The binder covers a largely helical surface of an RNA methyltransferase from an Acidobacteriota bacterium, where aliphatic and aromatic side chains form a hydrophobic patch bordered by polar and charged residues.

Target sequence: MREPAVHLVLRHDFVLGREEKPIHASVTQIDLHDFSRLTRTYGLAGFHCITAMQSQHQITAEILDYWQQGFGQNYNPDRSEALTKLFLHRSFEACLEQISEREGQKPVLIGTSARAFPEKNLDYQQFSSTILPLCRPVVIQFGTSWGLSAEQCGQCDWILSPIEGHDGYNHLSVRCAAAIIIDRLFGASNG

Starting minibinder sequence: SEEERQFLIVYSRIQLEGTPRRDVEVRRVIERLISIFERREATLERVREILAELREAEKRAAQ

Backbone model:
Amino acid sequence: MREPAVHLVLRHDFVLGREEKPIHASVTQIDLHDFSRLTRTYGLAGFHCITAMQSQHQITAEILDYWQQGFGQNYNPDRSEALTKLFLHRSFEACLEQISEREGQKPVLIGTSARAFPEKNLDYQQFSSTILPLCRPVVIQFGTSWGLSAEQCGQCDWILSPIEGHDGYNHLSVRCAAAIIIDRLFGASNG
Amino acid sequence: SEEERQFLIVYSRIQLEGTPRRDVEVRRVIERLISIFERREATLERVREILAELREAEKRAAQ
């Protein structure tokens, strides 16, 4: 069975801040690097960084064109394929449109949160039994700062069950949470 | 913008990680590209010059 295309999305726009108000978080090199390596490691289709404050710049366009569509792609096809999977978007709507166009159909939208959403809950076994057989593209969203807002979670089709901490401790960095979640979904022990 | 700068630094470092170690000239050109972003010295003209150098270095490495 062909595995569906899986895309990771890291939201920096309208995520929860310390006081549970929406904020725009800053992009960091360590988040971008670690999510890109996670995407490569598990053979995922793409990693998408969303920020509301990005300005478009000709320099960015030319560098992306060099490696994604231009001369750099021909030099080392394995490098280009592995490394053209990092994308930058001004909005989730633009990101979703690009994924839908690239994959040929609308993806299943899965969110992550430290909070439970019983009406939309998806556990890891249900991902394998219910989501993968649809053969649709999959988007898994992560929020920076204090995580995805309730509004952002409300727009998802499903919310993965939260990672349960010892004694209720639930303050993993988004990078650690992503590593745990992705391995639970796609690791060798998951059937 | 600062967000674009951060993105381009990581993007270029990932390209460097995927470049064979024996292709020393290619790696050095990518390192220069990273350096101008880290130092906030990037201009469109300078980036285009480095990308042209990168193209030639890659051609030589590929034979």

The binder has 63 residues in three helices. Helix 1 lays Phe7, Leu8, Val10 and Tyr11 across a region that includes target Leu32, Ile63, Leu64 and Leu86. Helix 2 meets target Ile59, Ile63 and Trp67, and helix 3 runs along target Glu62, Tyr66 and Tyr75. All structures and binding changes described here are computational predictions, not observations. Each mutant is built on and compared with the baseline, the best design up to that point.

Together, p.Val10Ala and p.Arg13Ala are predicted to make the binder stick far less tightly. In helix 1, Val10 rests against target Gln29, Leu32 and His33, while Arg13 only grazes target Gln29. The mutant cannot be placed reliably on the target. Lost valine packing may contribute, but the pair does not separate the two effects.

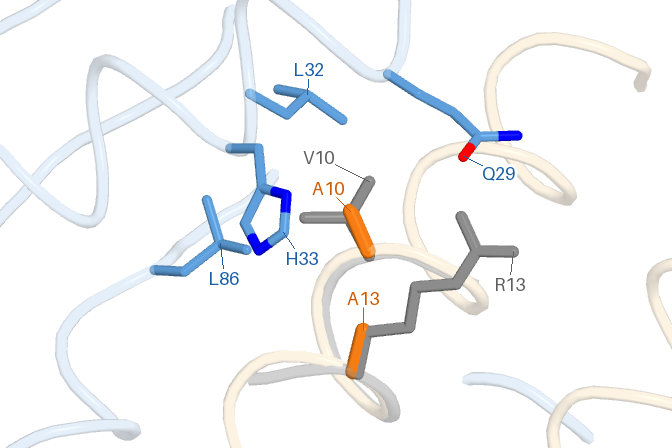
Binder p.Val10Ala and p.Arg13Ala overlaid on the baseline pose, with old side chains in gray, new ones in orange, and target Gln29, Leu32, His33 and Leu86 in blue. In every panel, a dashed line is a polar contact in that particular model; the description keeps to bonds found in a majority of the models.

On its own, p.Arg13Ala greatly weakens predicted binding. Again no dependable complex emerges, so the valine substitution is not needed for a loss of this size. The arginine's marginal contact with target Gln29 does not explain the result.

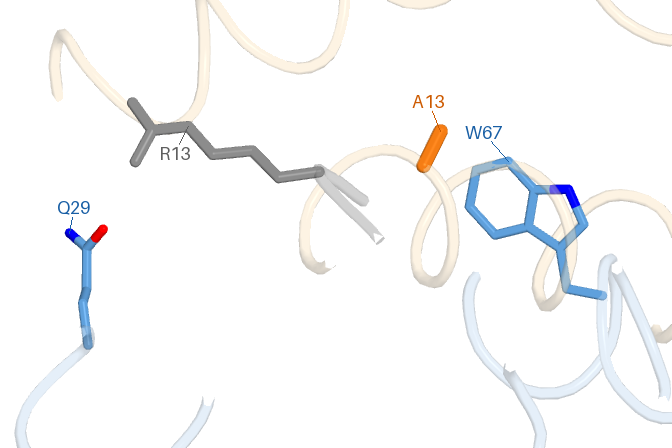
Binder p.Arg13Ala overlaid on the baseline pose, with target Gln29 and Trp67.

With p.Leu8Asp, computed binding goes down sharply. Binder Leu8, in helix 1, lies against target Thr60 and Ile63, whereas the aspartate mutant has no well-defined bound position. A carboxylate probably suits this site poorly, since it offers less nonpolar surface and is costly to remove from water.

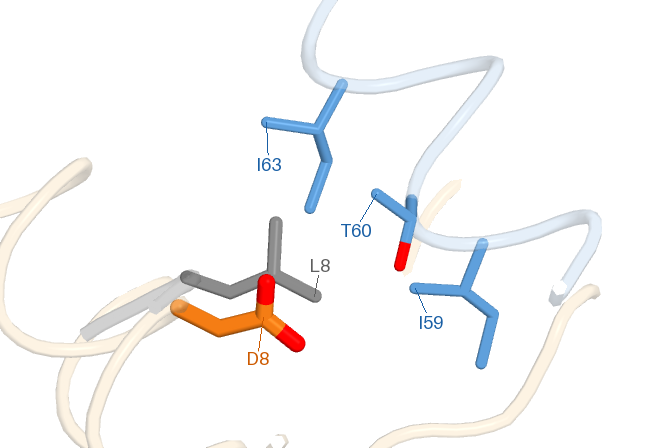
Binder p.Leu8Asp overlaid on the baseline pose, with target Ile59, Thr60 and Ile63.

The combined p.Asp23Leu and p.Val26Met change severely hurts modelled binding. Both original residues engage target Tyr75, loop residue Asp23 by a hydrogen bond and helix 2 residue Val26 by packing. Leucine cannot make that side-chain bond, and methionine is longer and more flexible than valine. Either could matter, but the mutant's placement is too uncertain to tell.

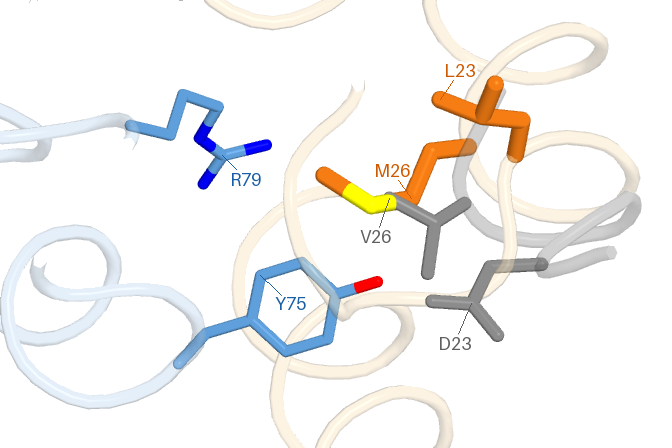
Binder p.Asp23Leu and p.Val26Met overlaid on the baseline pose, with target Tyr75 and Arg79.

Introducing p.Glu3Phe and p.Gly18Trp is expected to make the binder hold much less tightly. Early in helix 1, Glu3 contacts target Val27 and Met53 and hydrogen-bonds to Thr51. At the other end, binder Gly18 skims target Asn76, Arg79 and Leu83. No trustworthy binding mode remains, perhaps because the hydrogen bond is lost or because tryptophan crowds the glycine site.

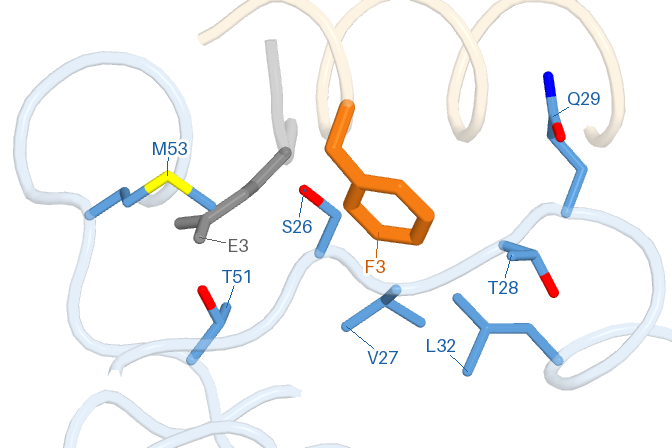
Binder p.Glu3Phe, with target residues including Val27, Thr51 and Met53.

In binder helix 1, p.Phe7Trp weakens predicted binding. The phenylalanine sits among target Leu32, Leu64, Leu86 and Leu88. Tryptophan keeps Leu32 and Leu88 and reaches target Cys49, but gives up the other leucines. Binder Tyr11 and Val47 also lose target Ile63 and Ile59, respectively, and the backbone hydrogen bond between binder Arg55 and target Tyr66 disappears. The larger ring may shift how the whole binder is seated.

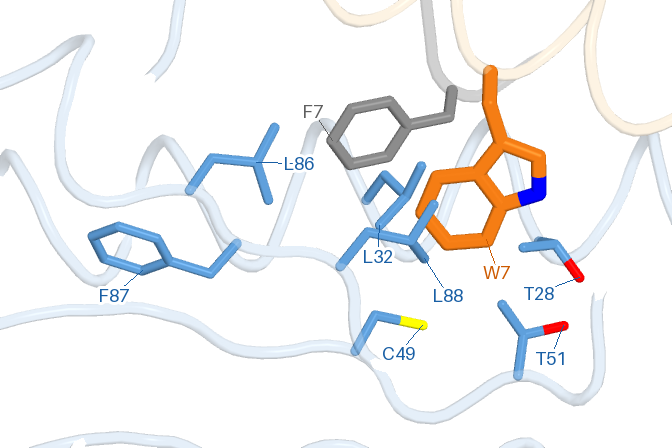
Binder p.Phe7Trp, with target residues including Leu32, Cys49, Leu86 and Leu88.

For p.Leu8Tyr with p.Thr19His, computed binding falls steeply. Binder Leu8 covers target Thr60 and Ile63, and loop residue Thr19 lightly brushes target Tyr75 and Arg79. The mutant's contacts cannot be assigned with confidence. Tyrosine, like aspartate, may be a poor match for the leucine site, although the histidine could equally be responsible.

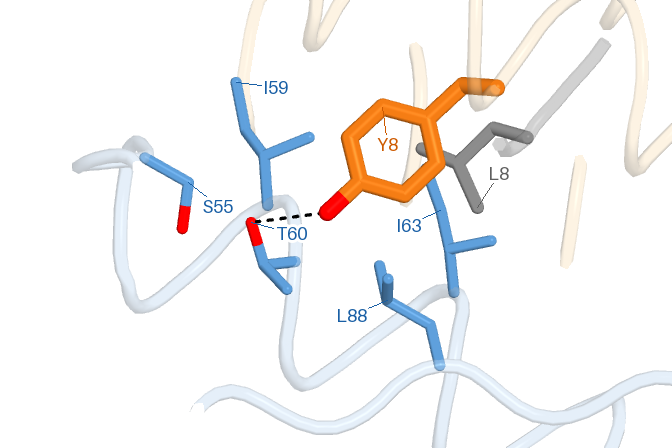
Binder p.Leu8Tyr, with target residues including Ile59, Thr60 and Ile63.

The p.Phe37Leu change helps predicted binding and is carried into the baseline. In helix 2, Phe37 touches target Ile59 and Ile63, and the smaller leucine retains only Ile63. Elsewhere, binder Leu8, Arg13 and Thr19 gain packing against target Leu64, His33 and Tyr75, respectively, while binder Tyr11, Leu33 and Val47 lose target Ile63, Trp67 and Ile59. A less bulky hydrophobic residue may let the helices settle more favorably.

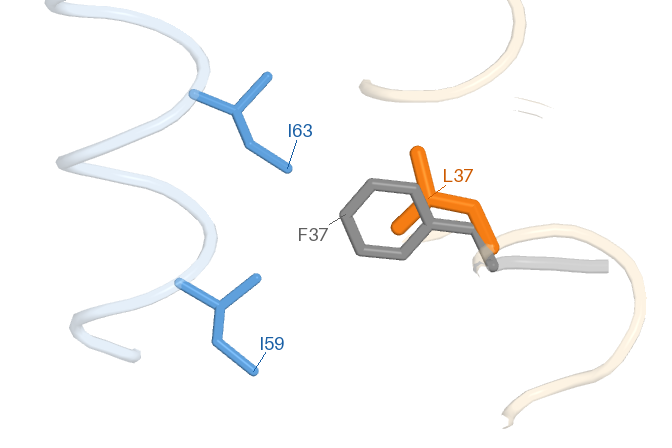
Binder p.Phe37Leu, with target Ile59 and Ile63.

On this baseline, p.Thr19Val is predicted to make the binder stick far less tightly. Exchanging a hydroxyl for a methyl group moves this loop residue's contact from target Tyr75 to Phe71. Binder Ile14 and Ile30 gain packing, but binder Gln6 loses its packing with target Gln29, and binder Phe7 leaves target Leu86 and Phe87. These distant changes suggest that the loop influences the seating of helix 1.

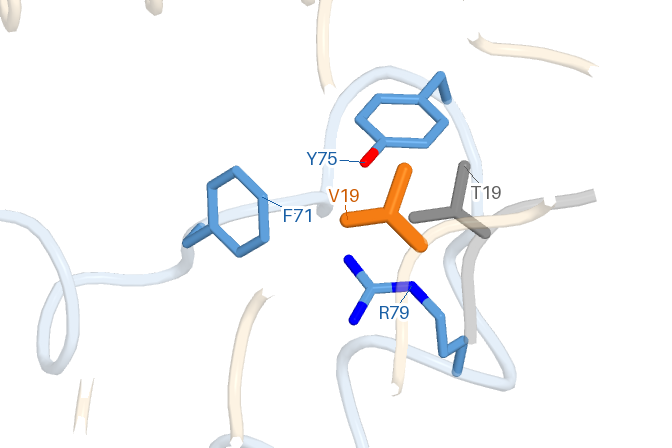
Binder p.Thr19Val, with target Phe71, Tyr75 and Arg79.

In the binder carrying Leu37, p.Arg13Ala greatly weakens modelled binding. Here the arginine lies against target His33, and the alanine mutant finds no reliable position. Losing that contact is at most a partial explanation, since the substitution is also costly in the starting design, which lacks it.

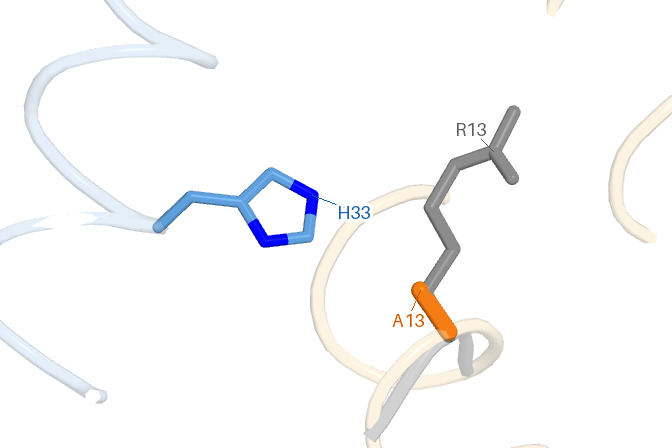
Binder p.Arg13Ala overlaid on the baseline pose, with target His33.

With p.Phe7Ala, computed binding stays about the same, and the baseline keeps phenylalanine. Its ring contacts target Cys49, Leu64, Leu86, Phe87 and Leu88, whereas alanine meets target Val27, Thr51 and Leu88. Binder Glu3, Val10 and Tyr11 pick up target His24, Val27 and Leu88, respectively, as some packing on target Gln29 and His33 is lost. Helix 1 appears to readjust enough to compensate for the missing ring.

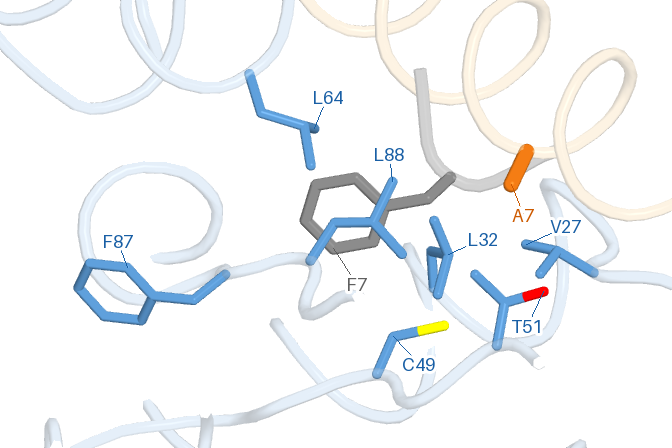
Binder p.Phe7Ala, with target residues including Val27, Thr51, Leu64 and Leu88.

The paired p.Ser1Gly and p.Lys59Trp change helps predicted binding, and both substitutions join the baseline. At the binder's N terminus, Ser1 has no persistent partner, but Gly1 forms a backbone hydrogen bond with target His57. In this background, neither lysine nor tryptophan at position 59 of helix 3 consistently touches the target. Binder Arg55 gains packing with target Tyr66, and binder Arg13 leaves target His33. Glycine's flexibility may permit the new bond, but neither substitution can be credited alone.

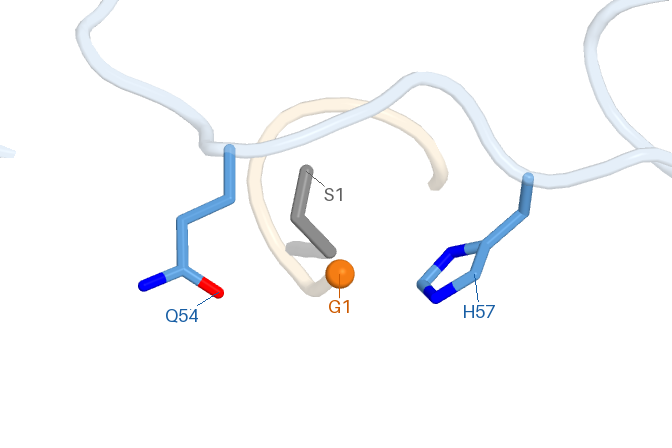
Binder p.Ser1Gly, with target Gln54 and His57.

Applied to this baseline, p.Arg13Ala is predicted to make the binder stick more tightly, and it is retained. The arginine now has no lasting target contact, and alanine just brushes target His33. A hydrogen bond from binder Thr19 to target Arg79 is lost. These contacts do not account for the gain, but the reversal shows that a substitution's effect can depend on the rest of the sequence.

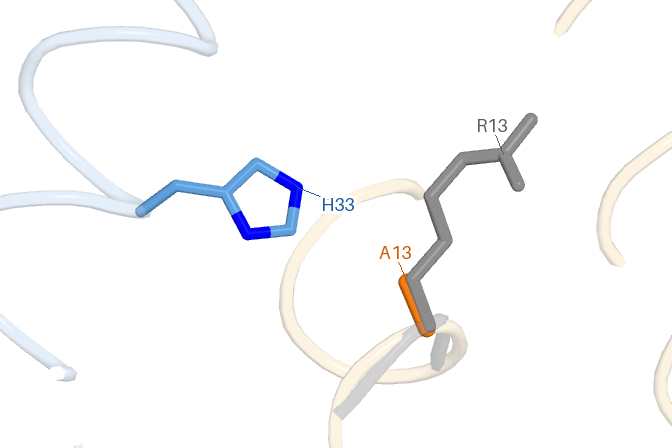
Binder p.Arg13Ala, with target His33.

In binder helix 2, p.Ile36Ser greatly weakens computed binding. Ile36 makes no sustained contact with the target, yet the serine mutant cannot be placed with confidence. An indirect effect is plausible, because a small polar residue may destabilize the helix or its packing within the binder.

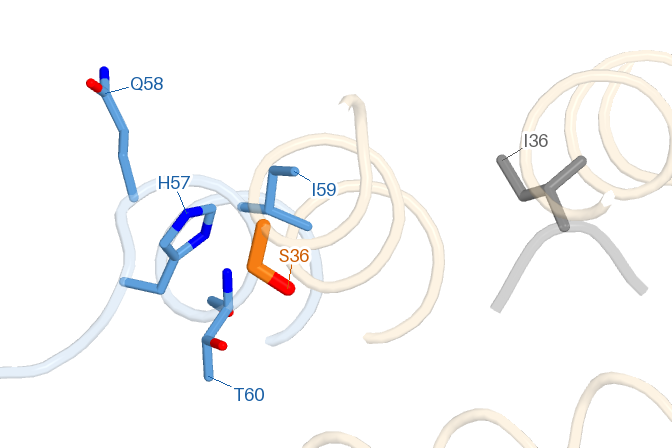
Binder p.Ile36Ser overlaid on the baseline pose, with target His57, Gln58, Ile59 and Thr60.

For p.Gln6Ile with p.Asp23Gln, predicted binding drops sharply. In helix 1, Gln6 lies against target Val27 and Gln29 and hydrogen-bonds to the latter, while binder loop residue Asp23 touches and hydrogen-bonds to target Tyr75. The mutant yields no convincing complex. Isoleucine has no polar side-chain group, and glutamine alters the reach and charge of aspartate, so either interaction may suffer.

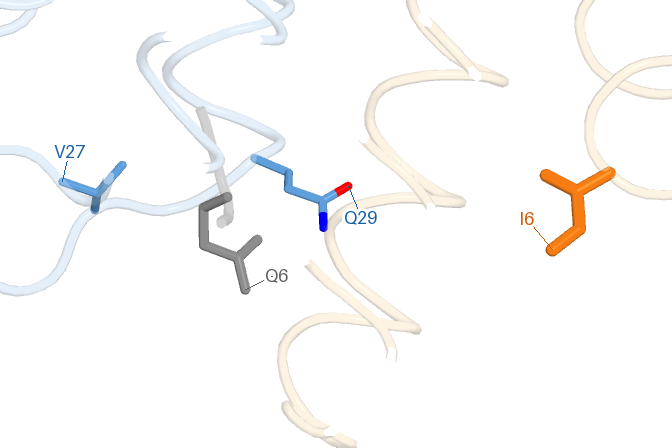
Binder p.Gln6Ile overlaid on the baseline pose, with target Val27 and Gln29.

The joint p.Ile9Val and p.Leu51Ala change severely hurts modelled binding. Ile9 in helix 1 touches target Gln29, and Leu51 in helix 3 spans target Glu62, Ile63 and Tyr66. With both shortened, the bound arrangement becomes uncertain. The leucine loses more hydrophobic surface, although its share of the effect is not isolated.

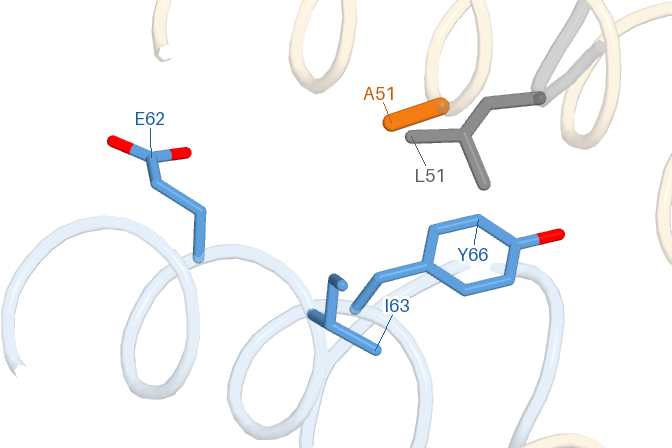
Binder p.Leu51Ala, with target Glu62, Ile63 and Tyr66.

Introducing p.Phe7Gly is expected to make the binder hold far less tightly. Binder Phe7 nestles among target Leu32, Cys49, Leu64, Leu86, Phe87 and Leu88, and the glycine mutant has no dependable binding mode. Because alanine is tolerated on an earlier baseline, ring loss alone is an incomplete explanation. Glycine also removes the remaining methyl group and tends to destabilize helices, and the changed background may contribute.

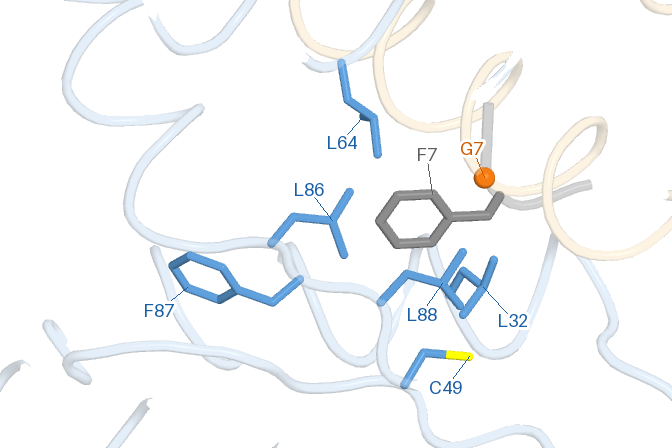
Binder p.Phe7Gly overlaid on the baseline pose, with target residues including Leu32, Leu64, Leu86 and Leu88.

The best design overall carries p.Ser1Gly, p.Arg13Ala, p.Phe37Leu and p.Lys59Trp. Its predicted binding is far better than that of the starting design, and its interface is modelled with confidence.

Final sequence: GEEERQFLIVYSAIQLEGTPRRDVEVRRVIERLISILERREATLERVREILAELREAEWRAAQ

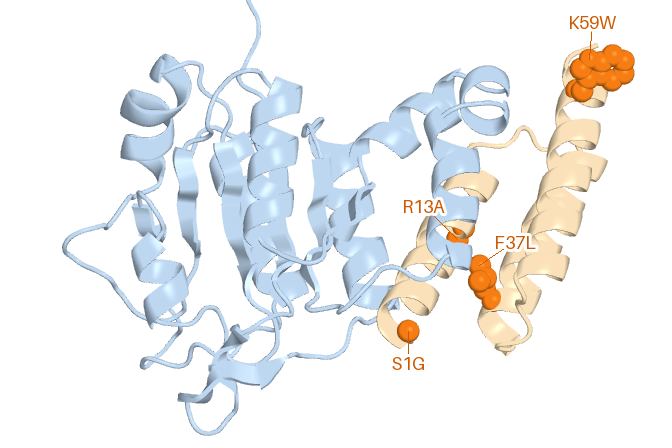
The final complex, with the target in pale blue, the binder in pale orange and side chains that differ from the start as orange spheres.

For this target, the predictions favor a hydrophobic center on binder helix 1. Phe7 occupies the target's leucine-rich site, Leu8 covers target Thr60, Ile63 and Leu64, Val10 meets target Leu32, and Tyr11 reaches target Trp67. Aliphatic residues at binder positions 30, 33, 37, 47, 51 and 54 extend this surface over target Ile63, Tyr66 and Trp67, with leucine preferred to phenylalanine at 37. Around the center, the favored design keeps hydrogen bonds from binder Glu4, Gln6 and Asp23 to target Thr60, Gln29 and Tyr75, and salt bridges from binder Glu17, Arg48 and Glu58 to target Arg37, Glu62 and Arg79, although none of these is tested singly.

The predictions also favor binder Gly1 and Trp59 as a pair, and Ala13 only once that pair is present. In the binder, they disfavor tryptophan or glycine at 7, where alanine is tolerated, as well as aspartate at 8, valine at 19 and serine at 36. Paired substitutions that disturb the polar rim or trim hydrophobic contacts also fare poorly, and a residue with little target contact cannot be assumed free to change.